Engineer: The target is the tRNA-specific adenosine deaminase from Gilvimarinus, and the binder is a 117-residue nanobody.

Target sequence: MPASDDDRHWMREAMALAERAGDNDEVPVGALVVRDGVVVGRGYNRPIGACDPTAHAEMMALRDAARQLGNYRLADCTLYVTLEPCTMCTGAIVHSRISRLVYGTVEPKAGVVESQARLLDAPYFNHSISLTPGVEREACQQQLQAFFKRRRAEKKALKG

Starting nanobody: QVQLQESGGGLVQAGGSLRLSCAASGSVRSIDIAGWYRQAPGKQRELVAVITSLGTYYADSVKGRFTISRDNAKNTVYLQMDSLRPEDTAVYYCNAFIETPDPRHYWGQGTQVTVSS

Structure prediction before any mutation:
Amino acid sequence: MPASDDDRHWMREAMALAERAGDNDEVPVGALVVRDGVVVGRGYNRPIGACDPTAHAEMMALRDAARQLGNYRLADCTLYVTLEPCTMCTGAIVHSRISRLVYGTVEPKAGVVESQARLLDAPYFNHSISLTPGVEREACQQQLQAFFKRRRAEKKALKG
Amino acid sequence: QVQLQESGGGLVQAGGSLRLSCAASGSVRSIDIAGWYRQAPGKQRELVAVITSLGTYYADSVKGRFTISRDNAKNTVYLQMDSLRPEDTAVYYCNAFIETPDPRHYWGQGTQVTVSS
């Protein structure tokens, strides 16, 4: 499904959430759940701060949307995430009944939507999800690169 | 408990101005991502404006007439509405992602804006 101007705006909101993760020294990934033009869930990557290995941006946003809507099935919702989902989050996305997945940059090593696999095409999933990849791809990539560049600089300063 | 409260709505003639406020109360560290939505009778709720750390966004129908801003010291978000039109008549809701140990987004209860011709 092709990207729209609204998709770019929502991805920019997800990037703002990614900045929250980065401000807390977490890898900057942000996610947003939207239904009918209304944000119903938000999340950012926080596995270290939350002491929770499952606290990825997508997981947090899906949980927030489920609380907001009072329903664990997120029908007619679109999930925006700044980074291609891993295996865990892809499974959660399917179970949540999200209608559409929009993501920013690829994760070549751990991403399973287009990079390491096409997990959403697996025959044992009984729910179809529309894909829109690469929305704000360069900006999302630069956000990650800036975080790792800053972390390298901070490590050098502590050694000095 | 964290709560959002809108104020500043009312009746105004076309071409006039209003300033809406949305104040967060409770155990709030900051409001970083906030927005305004509106719902006219018989219509779906629609996005009006958003403010984030990366900038602002406005719906095309209000661009150039409305300005979103915030005062982090007061945990308050504002919507300055200029050149108001009758089609801006709606209940206006604020929405914010609020920093707590368990960050979540919240909605206010809404404030009525009525623009007479």

Where is the site?

Analyst: It spans a target helix running through His9, Ala16 and Arg20, a strand from Val38 to Tyr44, the loop residue Arg46, and a helical patch around Asp64 and Gln68. The binder's CDR1 and CDR2 face the first helix, while CDR3 and some framework residues cover the strand. Numbering is sequential along each chain, not by an antibody scheme. All structures and binding effects here are computed, not measured in a laboratory.

Engineer: Each mutant is compared with the reference, the best design so far. What is the expected outcome of tyrosine in place of Asn95 with methionine in place of His105?

Analyst: Probably much diminished binding. In the reference, the binder's Asn95 hydrogen-bonds to the target's Arg42, and His105 hydrogen-bonds to Asp64, Gln68 and the Val40 backbone. The mutant has no reliable placement on the target. Methionine cannot reproduce that polar network and tyrosine may be too bulky, but the two effects cannot be separated.

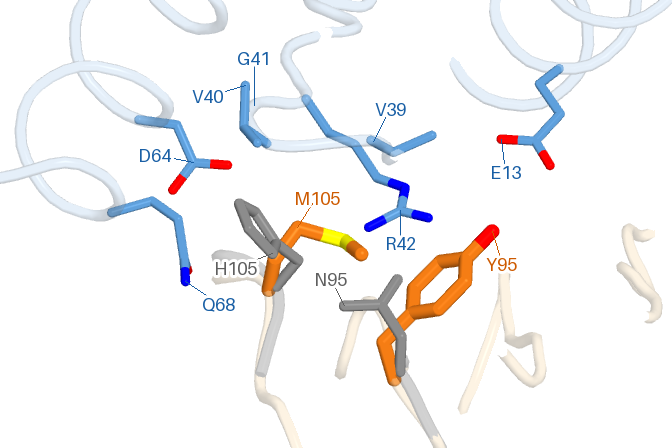
Methionine in place of His105 and tyrosine in place of Asn95, overlaid on the earlier pose near target Val40, Arg42, Asp64 and Gln68, with old side chains gray, new ones orange and target residues blue. Dashes in these pictures mark polar contacts in a single prediction; a bond that most other predictions lack is treated as absent in the text.

Engineer: Could glutamate in place of Asp32, with leucine in place of Asn95, give a tighter hold?

Analyst: No, a far looser hold is predicted. The binder's Asp32 forms a salt bridge with the target's Arg20. Glutamate keeps the charge but reaches farther, while leucine cannot hydrogen-bond to the target's Arg42. No trustworthy pose emerges, and either change could be responsible.

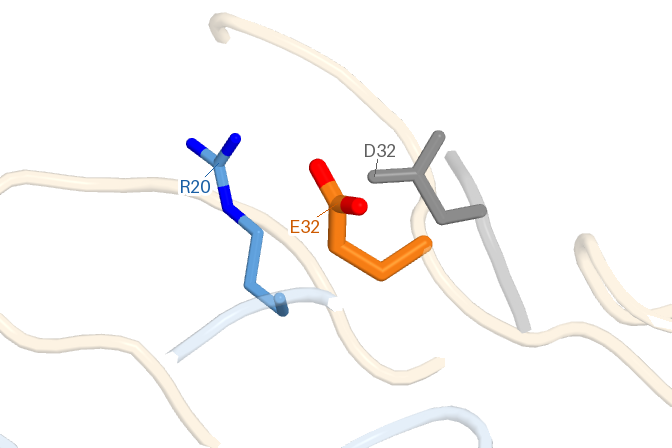
Glutamate in place of Asp32, beside target Arg20.

Engineer: Evaluate glutamate in place of Leu54 with glutamate in place of Asn95: better binder, worse or equivalent?

Analyst: A worse binder, by prediction. The binder's Leu54 lies against the target's Met15, Ala16 and Glu19; glutamate gives up that packing and brings a negative charge close to Glu19. The binder's Glu95 does form a salt bridge with the target's Arg42, though His105 loses its bond to the target's Asp64. The losses seem to outweigh the new charge pair.

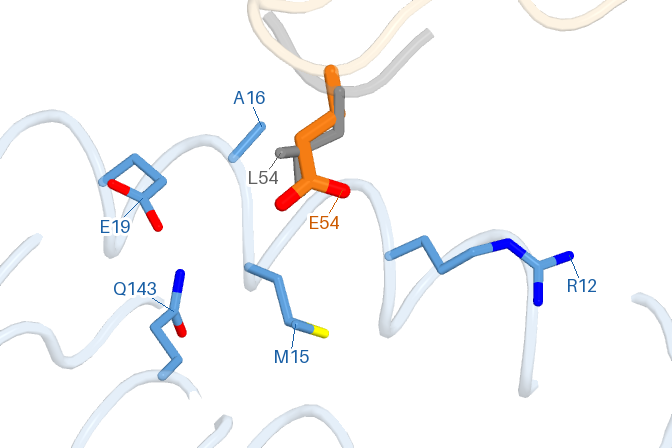
Glutamate in place of Leu54, near target Met15, Ala16 and Glu19.

Engineer: Is binding enhanced by tyrosine in place of Val50?

Analyst: No, it is predicted to be greatly diminished. Like valine, the tyrosine rests on the target's His9 and Glu13, and it adds a hydrogen bond to the His9 backbone. These contacts don't explain the drop; perhaps the ring is too large to sit comfortably against the helix.

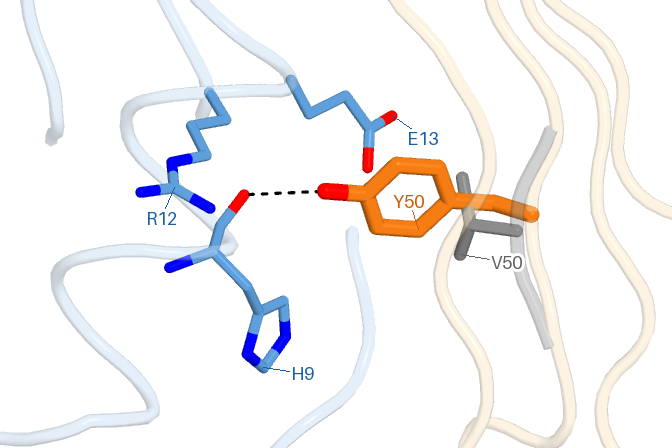
Tyrosine in place of Val50, near target His9, Arg12 and Glu13.

Engineer: Is the mutant with arginine in place of Ile33 predicted to be the better binder?

Analyst: No, predicted far worse. The binder's Ile33 covers the target's Ala16 and Leu17, a nonpolar patch, and with arginine the model cannot settle on a pose. Burying a long, charged side chain there is probably costly.

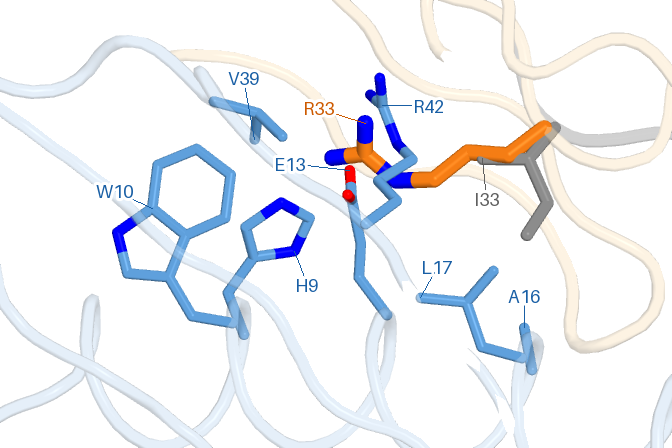
Arginine in place of Ile33, overlaid on the earlier pose near target Glu13, Ala16, Leu17 and Arg42.

Engineer: What should we expect from phenylalanine in place of Leu54 with tryptophan in place of Pro101?

Analyst: Probably diminished binding. Phenylalanine meets the same target residues as leucine: Met15, Ala16 and Glu19. The backbone of the binder's Pro101 hydrogen-bonds to the target's Arg46, whereas tryptophan only grazes it. The binder's Ser30 gains a bond to the target's Arg20, yet the loss at Arg46, or the added bulk at either position, may matter more.

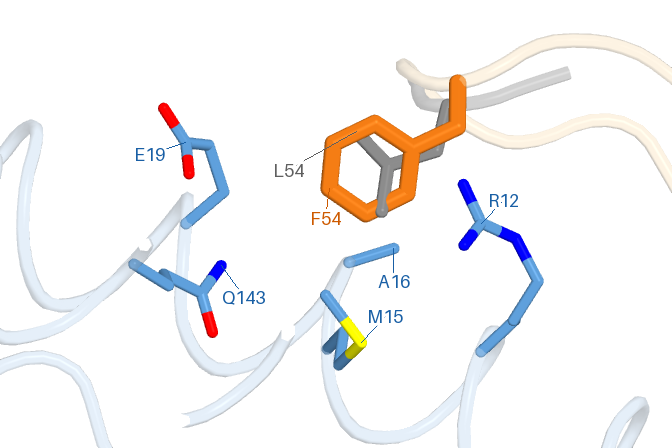
Phenylalanine in place of Leu54, near target Met15, Ala16 and Glu19.

Engineer: Could aspartate in place of Phe97 tighten the hold?

Analyst: No, the modelled hold is far looser, with no dependable pose. The binder's Phe97 nestles among the target's Leu17, Arg42 and Tyr44. Aspartate might seem a natural partner for arginine, but this spot appears to need a broad nonpolar surface.

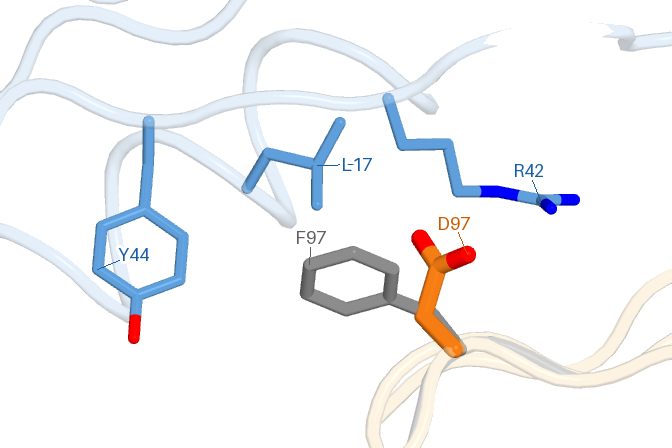
Aspartate in place of Phe97, overlaid on the earlier pose near target Leu17, Arg42 and Tyr44.

Engineer: How does leucine in place of Pro103 rate: better, worse or equivalent?

Analyst: Much worse, as computed. The binder's Pro103 sits against the target's Tyr44 and Arg46; leucine keeps Tyr44 but trades Arg46 for Arg20. The binder's Phe97 also loses touch with Tyr44, and its Asp32 stops packing against Arg20. Proline restricts the backbone, so replacing it may disturb the shape of CDR3.

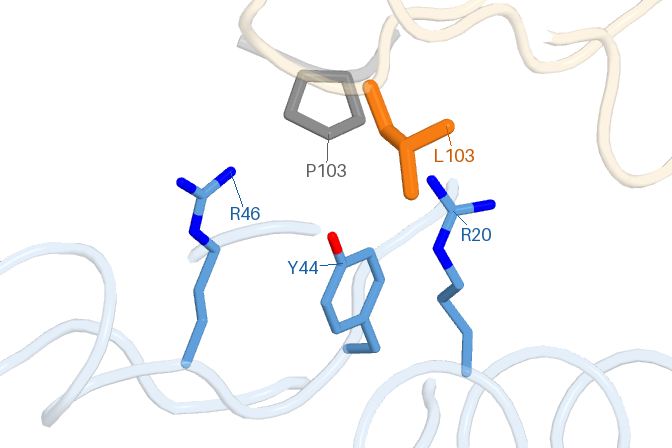
Leucine in place of Pro103, near target Arg20, Tyr44 and Arg46.

Engineer: Is binding enhanced by phenylalanine in place of Glu99 with asparagine in place of His105?

Analyst: Yes, greatly enhanced in the prediction, and this mutant becomes the reference. The binder's Glu99 forms a salt bridge with the target's Arg20; phenylalanine lies against that arginine instead, as aromatic rings often do. Asn105 gives up histidine's contacts with the target's Val40 and Gly41, but hydrogen-bonds to Arg42 and Gln68 and, through its backbone, to Asp64.

Elsewhere, the binder's Ser30 bonds to the target's Arg20, Ile33 reaches Arg42, and Phe97 reaches Met60. The pair may let the binder seat more closely, but neither change can take the credit alone.

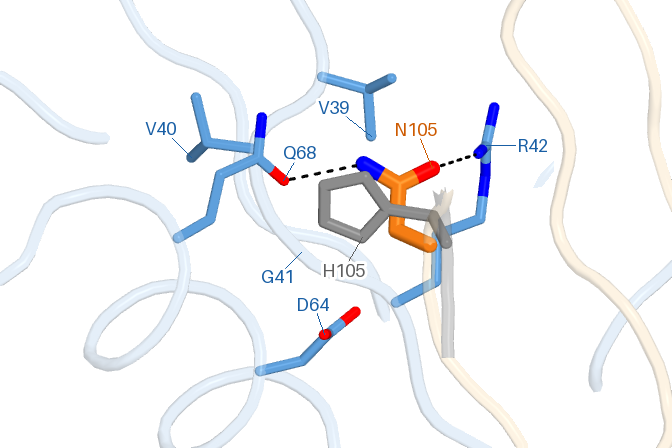
Asparagine in place of His105, near target Val40, Arg42, Asp64 and Gln68.

Engineer: With both changes carried forward, is asparagine in place of Asp102 predicted to be better?

Analyst: No, predicted far worse. Neither side chain keeps a stable contact with the target, though the binder's Phe97 and Pro103 both lose the target's Met60. Direct contacts explain little. The negative charge may support the loop's shape or complement this arginine-rich site from a distance.

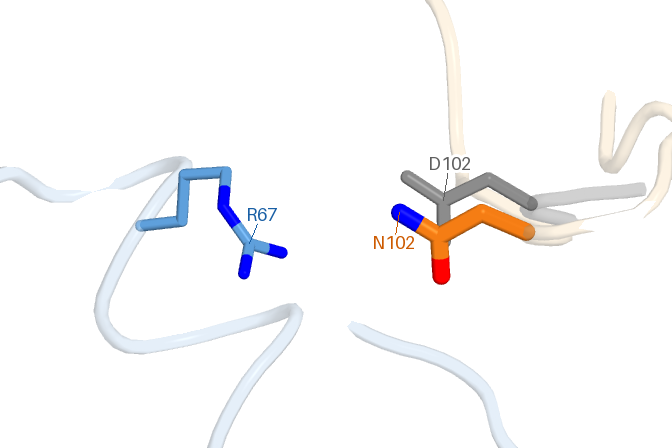
Asparagine in place of Asp102, with target Arg67.

Engineer: What is the likely result of threonine in place of Asp32 with glutamate in place of Ala96?

Analyst: Binding is expected to diminish. The binder's Asp32 salt bridge to the target's Arg20 disappears, and threonine only brushes Ala16 and Arg20. Glutamate, like the alanine before it, makes only marginal contact with the target's Arg42. The missing salt bridge is a plausible cause, though it isn't isolated.

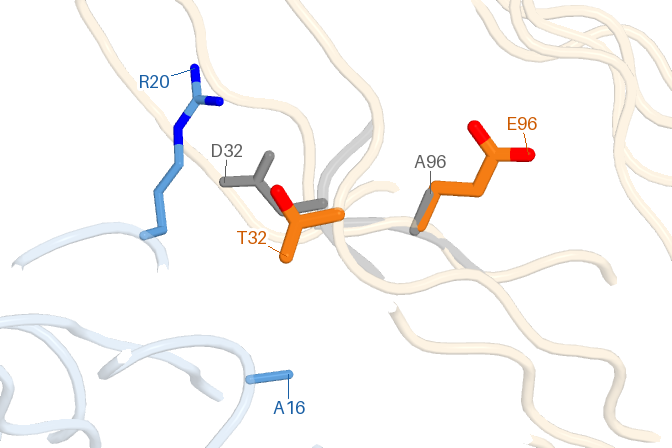
Threonine in place of Asp32 and glutamate in place of Ala96, with target Ala16 and Arg20.

Engineer: Could proline in place of Ser30 give a tighter hold?

Analyst: No, a much looser one is predicted. The binder's Ser30 hydrogen-bonds to the target's Arg20, while proline makes no lasting contact. The binder's Arg29 also ends up near Arg20, setting positive against positive, and Ile33 loses the target's Glu13. Proline may both remove a bond and reshape CDR1.

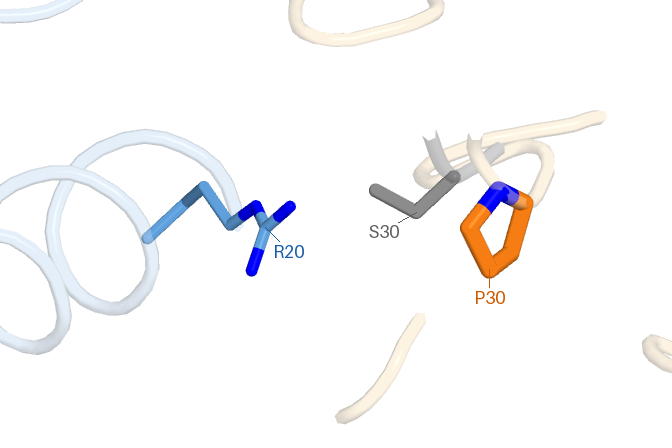
Proline in place of Ser30, beside target Arg20.

Engineer: Evaluate leucine in place of Phe97: better, worse or equivalent?

Analyst: A far worse binder in the model. Phenylalanine in this reference touches the target's Leu17, Arg42, Tyr44 and Met60, and leucine retains only Arg42. A new salt bridge from the binder's Asp102 to the target's Arg46 does not compensate. Taken with the aspartate mutant, this suggests that being nonpolar is not enough: the ring's size and shape matter.

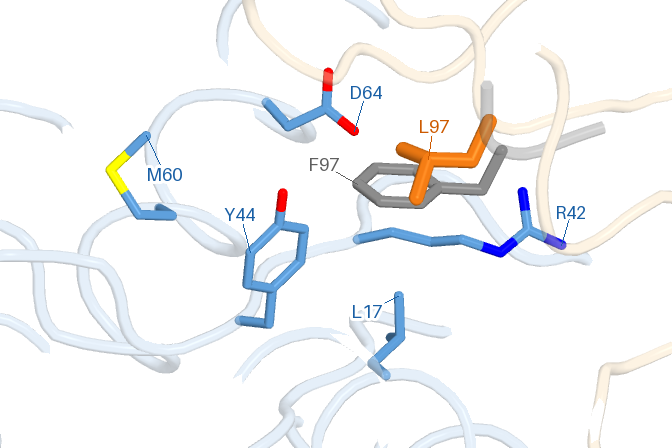
Leucine in place of Phe97, near target Leu17, Arg42, Tyr44 and Met60.

Engineer: Does glycine in place of Thr100 enhance binding?

Analyst: Yes, predicted binding is enhanced, and this mutant becomes the reference. Neither residue holds a consistent target contact. The neighbouring binder residue Phe99 gains the target's Tyr44, while Phe97 and Pro103 lose Met60. Glycine's backbone freedom may let the loop settle better, but the contacts alone don't establish that, since weaker mutants show similar shifts. Touching Met60 does appear dispensable.

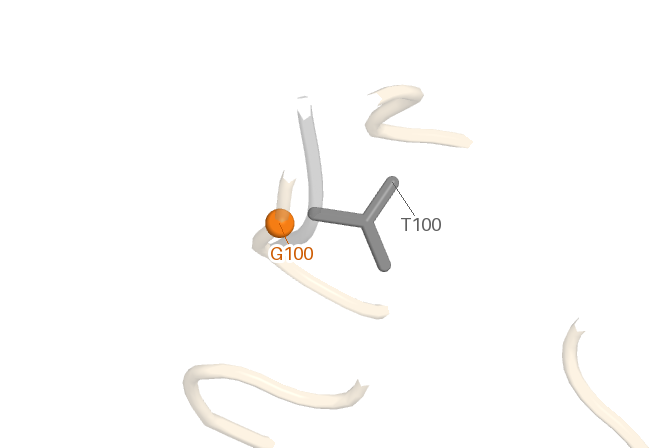
Glycine in place of Thr100, with no target residue close enough to be drawn.

Engineer: Keeping that glycine, is arginine in place of Asn95 with glutamine in place of Phe99 predicted to be better?

Analyst: No, predicted far worse, and the binder's placement becomes uncertain. Arginine would put a positive charge by the target's Arg42, where asparagine makes a hydrogen bond. Glutamine removes the ring lying against the target's Arg20 and Tyr44. Either could hurt.

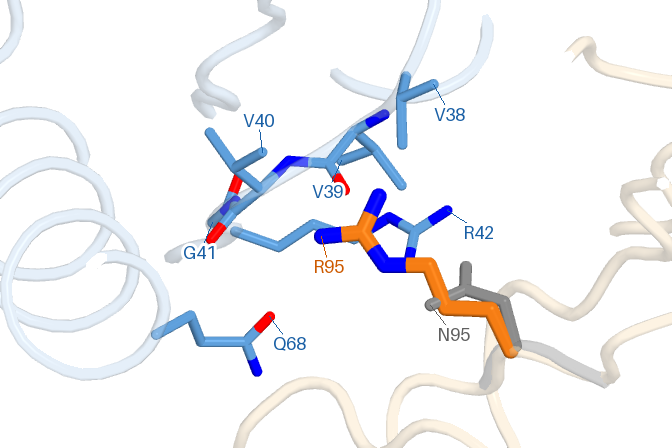
Arginine in place of Asn95, overlaid on the earlier pose near target Val39, Val40, Arg42 and Gln68.

Engineer: What is the expected outcome of valine in place of Thr52 with glutamate in place of Leu54?

Analyst: Probably much diminished binding, without a credible pose. The binder's Thr52 rests on the target's Ala16, and Leu54 covers Met15, Ala16 and Glu19. Valine keeps threonine's shape but lacks its hydroxyl, and glutamate would again face the negative Glu19. Both mutants carrying that glutamate fare poorly, which fits repulsion, though each has a second change.

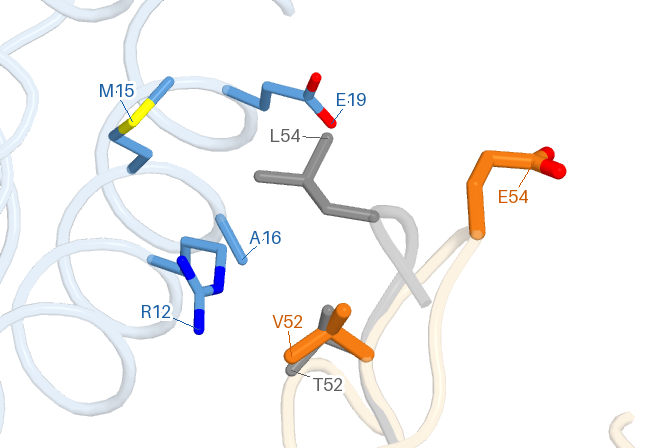
Glutamate in place of Leu54 and valine in place of Thr52, overlaid on the earlier pose near target Met15, Ala16 and Glu19.

Engineer: Could phenylalanine in place of Pro103 strengthen the hold?

Analyst: No, the computed hold is far looser. The ring still meets the target's Tyr44 and Arg46, but the binder's framework Tyr37 loses its packing and backbone hydrogen bond with the target's Val39, and Arg104 no longer leans on the target's Arg67. As with leucine, replacing this proline seems to unsettle contacts well beyond its own.

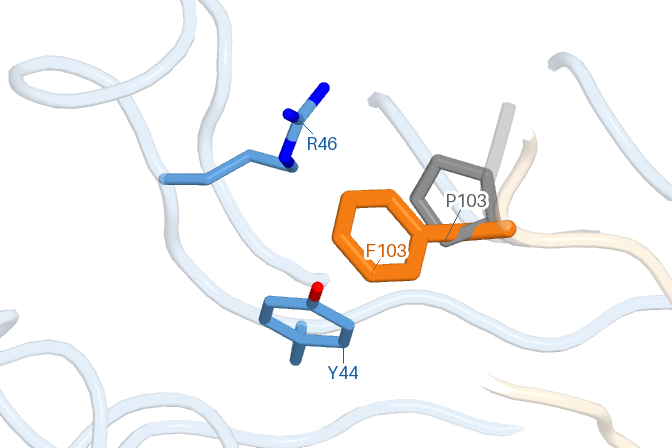
Phenylalanine in place of Pro103, near target Tyr44 and Arg46.

Engineer: Which design is best overall?

Analyst: The one with phenylalanine in place of Glu99, glycine in place of Thr100 and asparagine in place of His105. It is predicted to bind far better than the starting design, and its interface is modelled with confidence.

Final sequence: QVQLQESGGGLVQAGGSLRLSCAASGSVRSIDIAGWYRQAPGKQRELVAVITSLGTYYADSVKGRFTISRDNAKNTVYLQMDSLRPEDTAVYYCNAFIFGPDPRNYWGQGTQVTVSS

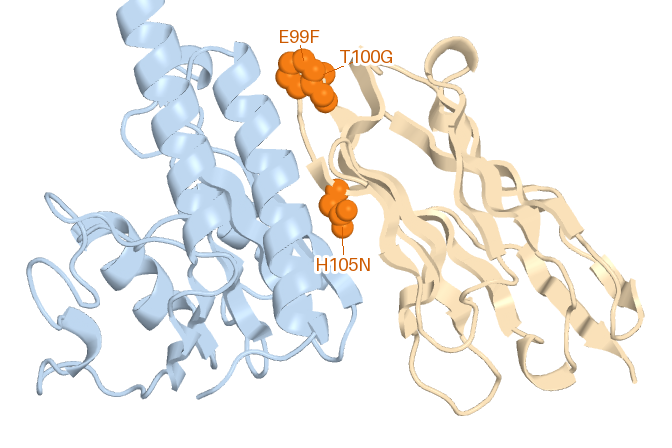
The whole final complex, with the target pale blue, the binder pale orange and the side chains that differ from the start as orange spheres.

Engineer: What does this target want from a binder?

Analyst: The predictions favor nonpolar coverage edged with polar bonds. On the binder, that means aromatic Phe97 against the target's Leu17, Arg42 and Tyr44, with Ile33, compact Val50 and Leu54 along the first helix, and framework Tyr37 on the strand. The target's Arg20 is best served by the binder's Ser30, Asp32 and Phe99, and its Arg42 by the small polar Asn95 and Asn105. Support for binder positions 32, 54, 95, 99 and 105 comes from paired changes, so it is less specific.

Within CDR3, the predictions also favor flexible Gly100, negative Asp102 and rigid Pro103, although the first two make no stable target contact. They disfavor charges at binder positions 33 and 97, a smaller side chain at 97, a large ring at 50, proline at 30 and, less certainly, a negative charge facing the target's Glu19. An added hydrogen bond or salt bridge does not by itself ensure better predicted binding.